# A minibinder on a DUF4878 domain

The surface our binder covered was broad and mostly greasy: a methionine-rich helical patch at one end, a hydrophobic hollow in the middle, and strands and loops at the far end. It belonged to a DUF4878 domain-containing protein from the FCB group of bacteria.

Here is the target sequence: MKILVSASLLVLTGLPMAESPDEAFEALINAFYDGDAIVVESHLSSGSLEMIDMMLVMVRMGPDQAAAELSEGLQIPLTGQELMNWTATDFIDAMINSPGIRDELPPREDIVVSGCDVQGGTGVVYLEVQDYSEAFPVSMVLEGDGWKLSQELIQSEL

And here is the starting binder, with three helices: MDEKLSELIKLSFDIGKYGLFPIFLVYKFIKDNGPKGSIKDIKEYYKDLVDEFKNLYKEFMEQ

This is the structural model for those sequences.
Amino acid sequence: MKILVSASLLVLTGLPMAESPDEAFEALINAFYDGDAIVVESHLSSGSLEMIDMMLVMVRMGPDQAAAELSEGLQIPLTGQELMNWTATDFIDAMINSPGIRDELPPREDIVVSGCDVQGGTGVVYLEVQDYSEAFPVSMVLEGDGWKLSQELIQSEL
Amino acid sequence: MDEKLSELIKLSFDIGKYGLFPIFLVYKFIKDNGPKGSIKDIKEYYKDLVDEFKNLYKEFMEQ
Repeated sequence: MKILVSASLLVLTGLPMAESPDEAFEALINAFYDGDAIVVESHLSSGSLEMIDMMLVMVRMGPDQAAAELSEGLQIPLTGQELMNWTATDFIDAMINSPGIRDELPPREDIVVSGCDVQGGTGVVYLEVQDYSEAFPVSMVLEGDGWKLSQELIQSEL
Repeated sequence: MDEKLSELIKLSFDIGKYGLFPIFLVYKFIKDNGPKGSIKDIKEYYKDLVDEFKNLYKEFMEQ
């Protein structure tokens, strides 16, 4: 009974506690649809965040040029002065909440996460898209205590 | 107006869009090639965008 009680407590408290990579990607999708930049950011790998930082360096080196290009793409009026003050969170917020991006979103129900494969700290999440013949393999990496969307984005094999 | 910087900003928009939400990349590819597009081709397209950005970034920062 003592060992069985310990095993029962482990089942109640421990076994499915870490979010799986497909659950993490589902949370990222939902945060994107909700417009929650903080939660989206928290599901990006360090490599993805590094890419955003590089983009912000470019924005700061030519803020008026960046404002013209990003205003067109996002379909919002931006100024170079606003862009000089952007953080990674501001970049993500604009990318997920602007009309130029929101108008391209499919219905949430058209996106189906069908499973995942995991090998150590690397994972693949299978994304089913209506009318496409294969599951799309999204690359995930384990960083710290959570699965993150990898800067590699697409995994062809583990 | 610096054409390299303008190109880097345009790449940043596309990479940011796809990198935050890879479903956009899948839908773009299906739109461009129909439902028979290859996942290998989608991966190569995105990799080429990122490689181009990194190469231009390095060139711009070294001038």

Every structure, and every gain, loss or tie, was estimated by computation rather than measured. Each round made one substitution in the working design, the best binder up to that point.

## Round 1: K28Q

We began with K28Q in the binder's second helix, where Lys28 had no lasting contact with the target. Per the model, it probably did not alter affinity. Gln28 also stayed clear, so the lost charge apparently mattered little. The working design stood.

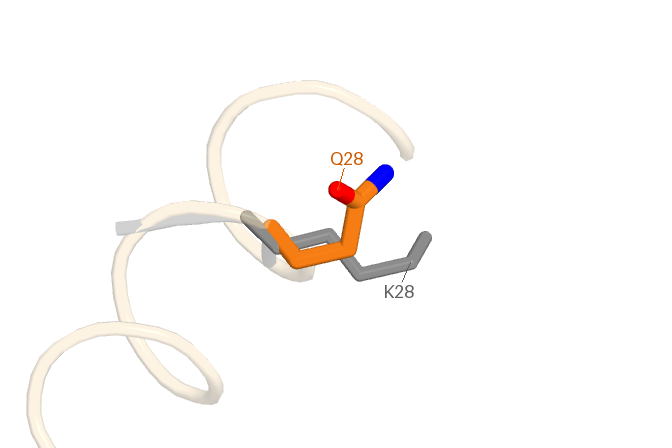
K28Q, with the old side chain gray and the new one orange; target residues, blue in these close-ups, are too distant to appear. Dashes in these pictures mark polar contacts in a single prediction; the text goes by what most predictions agree on, which may be fewer bonds.

## Round 2: F21N

Binder Phe21, in the loop between the first two helices, lay against the target's Ile29, Phe32, Tyr33, Leu105 and Ile111. The modeled complex suggested that F21N tightened binding, and this became the working design. Asn21 kept only Ile29 and Phe32, while binder Leu20 gained Phe32. Lost contacts hardly explain a gain, but perhaps the ring was crowded, or asparagine better suited the turn.

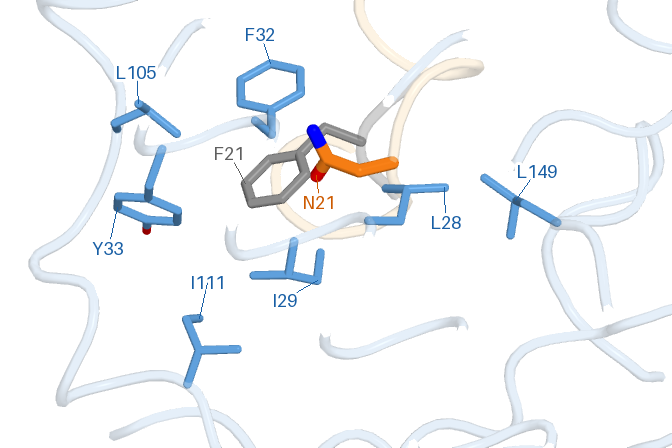
F21N beside target Ile29, Phe32, Tyr33, Leu105 and Ile111.

## Round 3: K43Q

In the binder's third helix, Lys43 made a salt bridge to target Glu152, touched Ile154 and hydrogen-bonded to Ser156. The K43Q variant was expected to bind about as well as the working design, so Lys43 stayed. Gln43 rested against Ile154 and Ser156 without either polar link. Such links often add little when water competes for them.

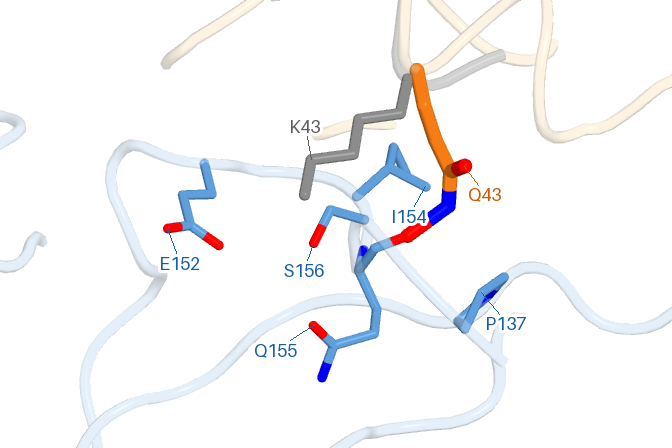
K43Q near target Glu152, Ile154 and Ser156.

## Round 4: I39S

Ile39, early in that helix, touched the target's Tyr132, Glu134, Phe136 and Pro137. I39S made predicted binding no different and was not kept. Ser39 still met Phe136 and Pro137, and made backbone hydrogen bonds with Tyr132 and Glu134, perhaps offsetting the lost bulk.

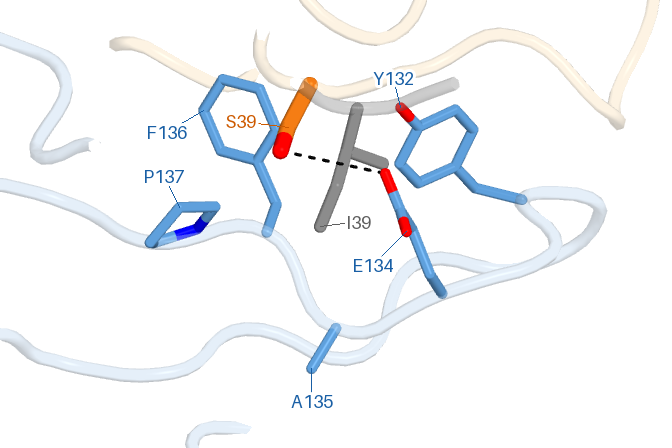
I39S with target Tyr132, Glu134, Phe136 and Pro137.

## Round 5: Y46L

Further along, binder Tyr46 leaned on target Leu153. With Y46L, the binder was a weaker predicted hit than the working design, so we kept Tyr46. Leu46 lost Leu153 and only grazed Gln151. It was probably too short to do the ring's job.

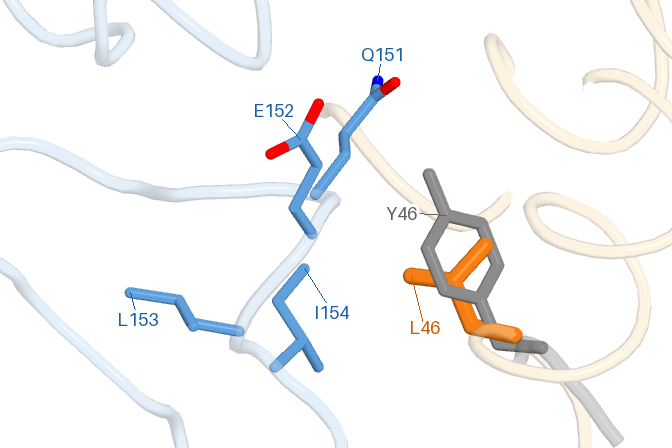
Y46L near target Gln151 and Leu153.

## Round 6: L25F

Leu25, in the binder's second helix, just brushed the target's Leu153 and Ile154. L25F was predicted to impair binding severely, and was dropped. Yet Phe25 made fuller contact with both residues, so the contacts do not explain the loss. The ring may have fitted poorly among the binder's own helices.

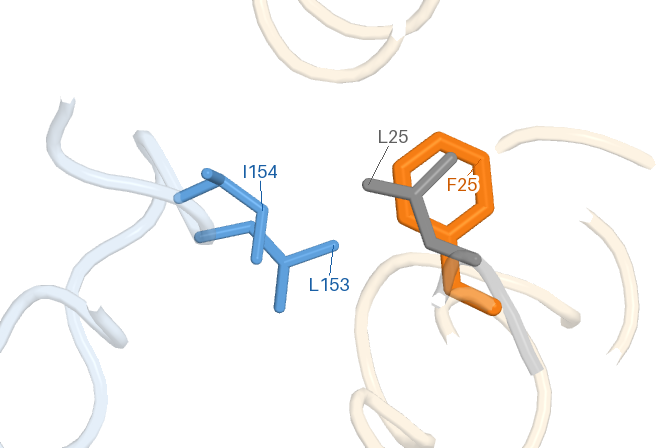
L25F beside target Leu153 and Ile154.

## Round 7: Y57V

Late in the third helix, binder Tyr57 covered target Met54, Val57 and Met58. Per the model, Y57V probably left affinity unchanged, and it was not adopted. The valine lost the target's Val57 but held both methionines, which apparently sufficed.

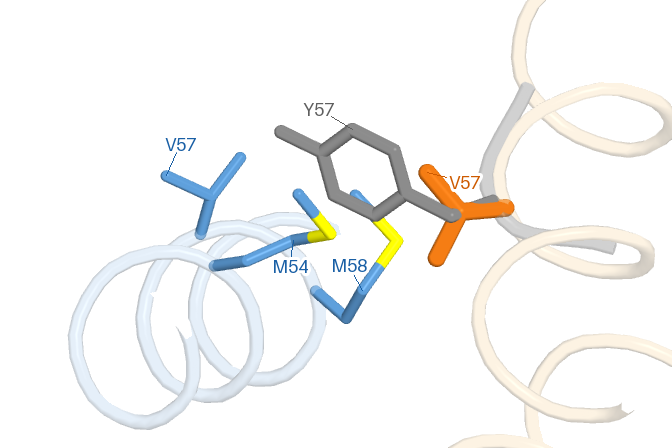
Y57V against target Met54, Val57 and Met58.

## Round 8: F53S

One turn earlier, binder Phe53 sat among the target's Met51, Met54, Met55 and Met58. The modeled complex suggested that F53S loosened binding, so Phe53 stayed. Ser53 held no lasting contact. Flexible methionines mold well around an aromatic ring, and a small polar side chain probably left them uncovered.

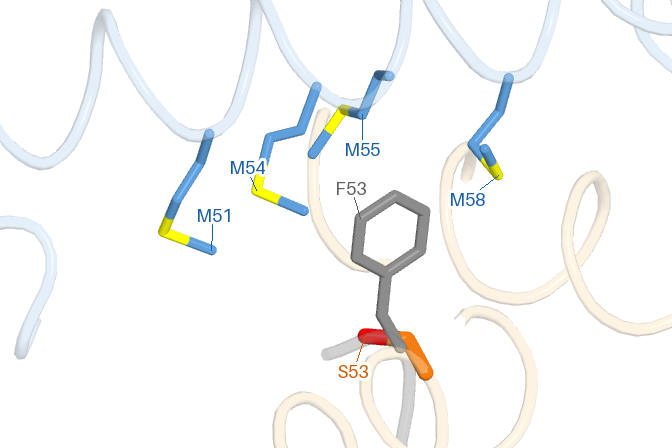
F53S among target Met51, Met54, Met55 and Met58.

## Round 9: V26I

Val26, in the binder's second helix, touched target Val129 and Phe136. In the model, the V26I variant was likely to bind about as well as the working design, which stood. Ile26 kept Phe136 but lost Val129, so the extra carbon seemed to buy nothing.

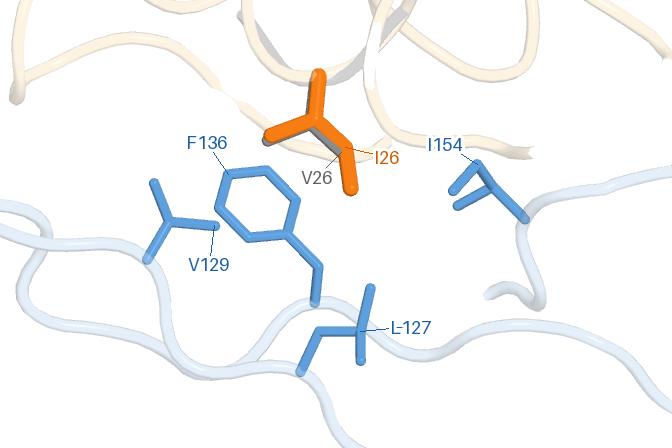
V26I near target Val129 and Phe136.

## Round 10: I39H

We returned to binder Ile39, against the target's Tyr132, Glu134, Phe136 and Pro137. I39H made no difference to computed binding and was set aside. His39 repeated serine's backbone hydrogen bonds, kept Phe136 and Pro137, and reached Ser156. With such different side chains tolerated, backbone placement probably mattered more here.

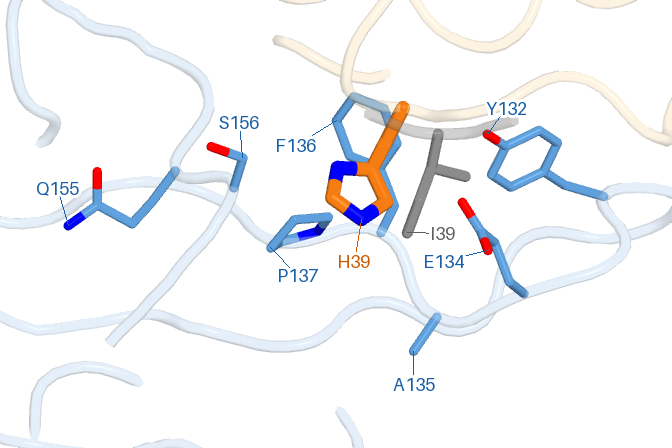
I39H with target Tyr132, Glu134, Phe136, Pro137 and Ser156.

## Round 11: I42L

Ile42, in the binder's third helix, contacted target Phe136 and Ile154. I42L gave a predicted hit comparable to the working design and was not retained. Leu42 met the same partners, suggesting that either branching pattern suited this greasy spot.

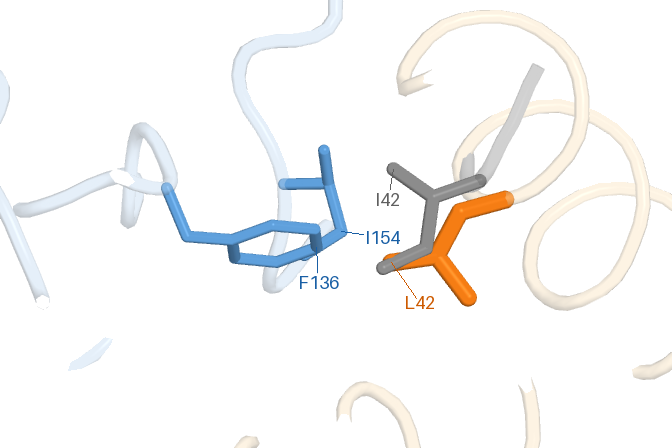
I42L beside target Phe136 and Ile154.

## Round 12: G19A

At the end of the binder's first helix, Gly19 skimmed target Leu44, Leu149 and Leu153. G19A was predicted to make no difference to binding, and glycine stayed. Ala19 touched those leucines just as lightly, so the methyl apparently fitted without filling much.

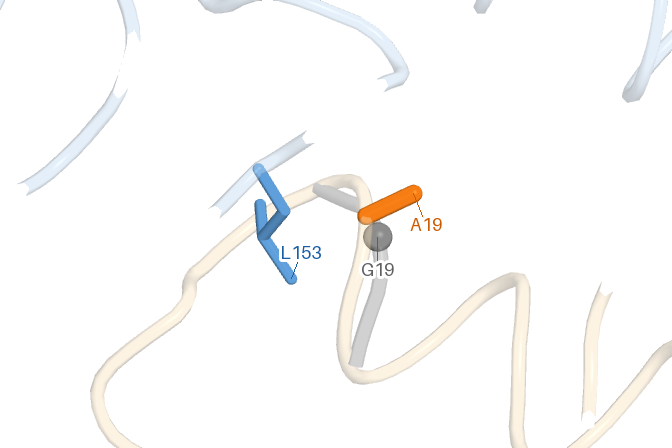
G19A near target Leu153.

## Round 13: L25A

Next came L25A, back at the binder leucine that brushed target Leu153 and Ile154. Per the model, it probably lowered affinity sharply, and we kept Leu25. Ala25 had no lasting target contact, but losing so light a touch hardly explained the drop. Since larger and smaller residues both fared badly, leucine may have been the right size to brace the binder's helices.

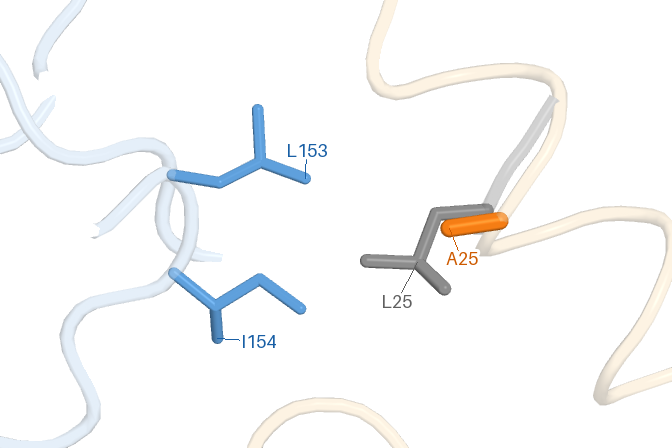
L25A beside target Leu153 and Ile154.

## Round 14: D2K

Asp2, at the binder's amino terminus, had no persistent target contact in the working design. The modeled complex suggested that D2K did not change binding, so it was not kept. Lys2 found no partner either, which probably made the charge reversal harmless.

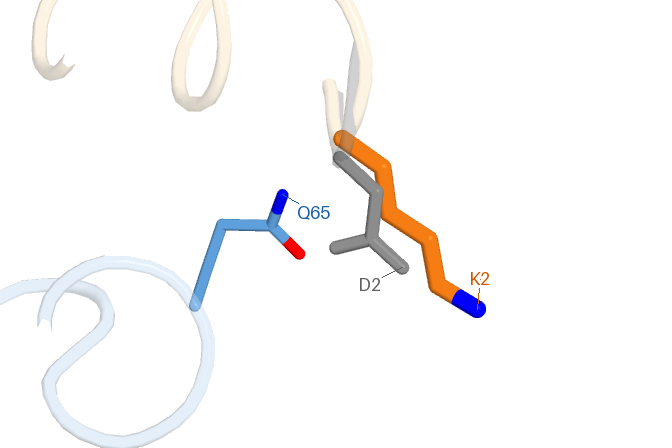
D2K near target Gln65.

## Round 15: Y27T

Tyr27, in the binder's second helix, lay on target Pro106, Ile111 and Val129. The Y27T variant was expected to bind about as well as the working design, which again stood. Thr27 only grazed Pro106 and Val129, suggesting that the ring contributed less than its contacts implied.

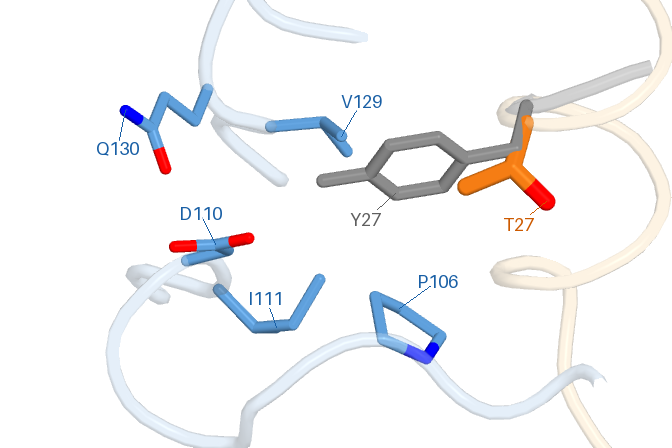
Y27T with target Pro106, Ile111 and Val129.

## Round 16: D2H

We revisited the binder's unengaged Asp2 with D2H. This made predicted binding no different, and aspartate stayed. His2 made only glancing contact with target Gln65, consistent with a position at the fringe of the interface.

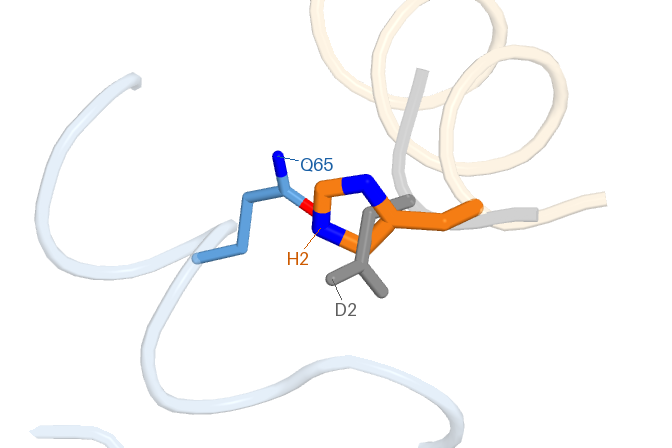
D2H beside target Gln65.

## Round 17: G16I

Gly16, in the binder's first helix, lightly touched target Met55, Phe91 and Met95. The G16I binder was predicted to be a comparable hit to the working design and was not adopted. Ile16 pressed against all of those, plus Met51 and Ile52, while binder Ile15 lost Met55. The cost of making room may have canceled the added burial.

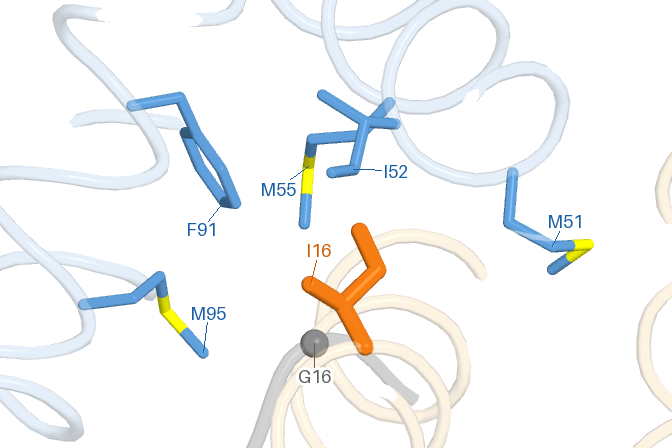
G16I among target Met51, Ile52, Met55, Phe91 and Met95.

## Round 18: G37A

In the loop before the binder's third helix, Gly37 made a backbone hydrogen bond to target Tyr132. G37A was predicted to improve binding, and it became the working design. Ala37 kept that same bond. Far away, binder Ile9 regained target Met58, Val59 and Leu70, but that had also happened with the neutral I39H. The contacts therefore did not explain the gain; alanine may have stiffened the loop in a useful shape.

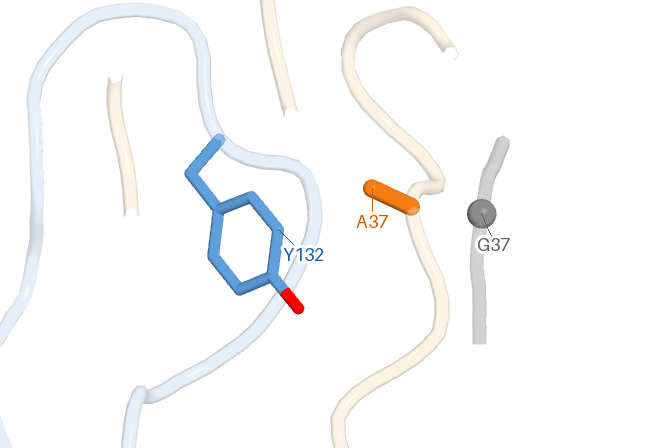
G37A beside target Tyr132.

## The resulting design

The best design overall carried F21N/G37A. It was predicted to bind far better than the start, with a confidently modeled interface.

Its sequence was: MDEKLSELIKLSFDIGKYGLNPIFLVYKFIKDNGPKASIKDIKEYYKDLVDEFKNLYKEFMEQ

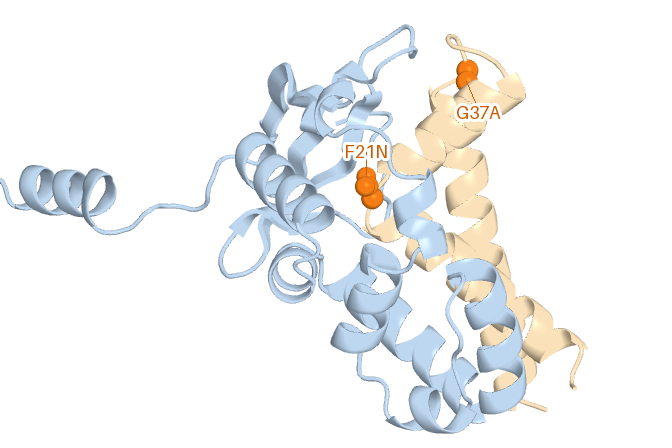
The whole final complex, with the target pale blue, the binder pale orange and the side chains at the F21N/G37A positions as orange spheres.

## What this target wants

The predictions favored large hydrophobic side chains at a few binder positions: Phe53 in the target's methionine patch, Tyr46 against target Leu153, and leucine at 25, where both phenylalanine and alanine were very costly. In the binder's loops, they favored smaller, polar asparagine at 21 and alanine at 37, beside target Tyr132.

Much of the remaining modeled interface went untested. Binder Ile9, Phe13, Leu20 and Phe24 covered hydrophobic target residues, including Leu70, Met95 and Ile101. Binder Pro22 and Ile23 met the target's strands, and binder Lys17 paired with target Glu104.

Binder positions 2, 16, 19, 26, 27, 28, 39, 42, 43 and 57 tolerated the substitutions tried, without predicted gain. On this evidence, avoid stripping the rings from 46 and 53, resizing 25, or assuming that more contact means tighter predicted binding.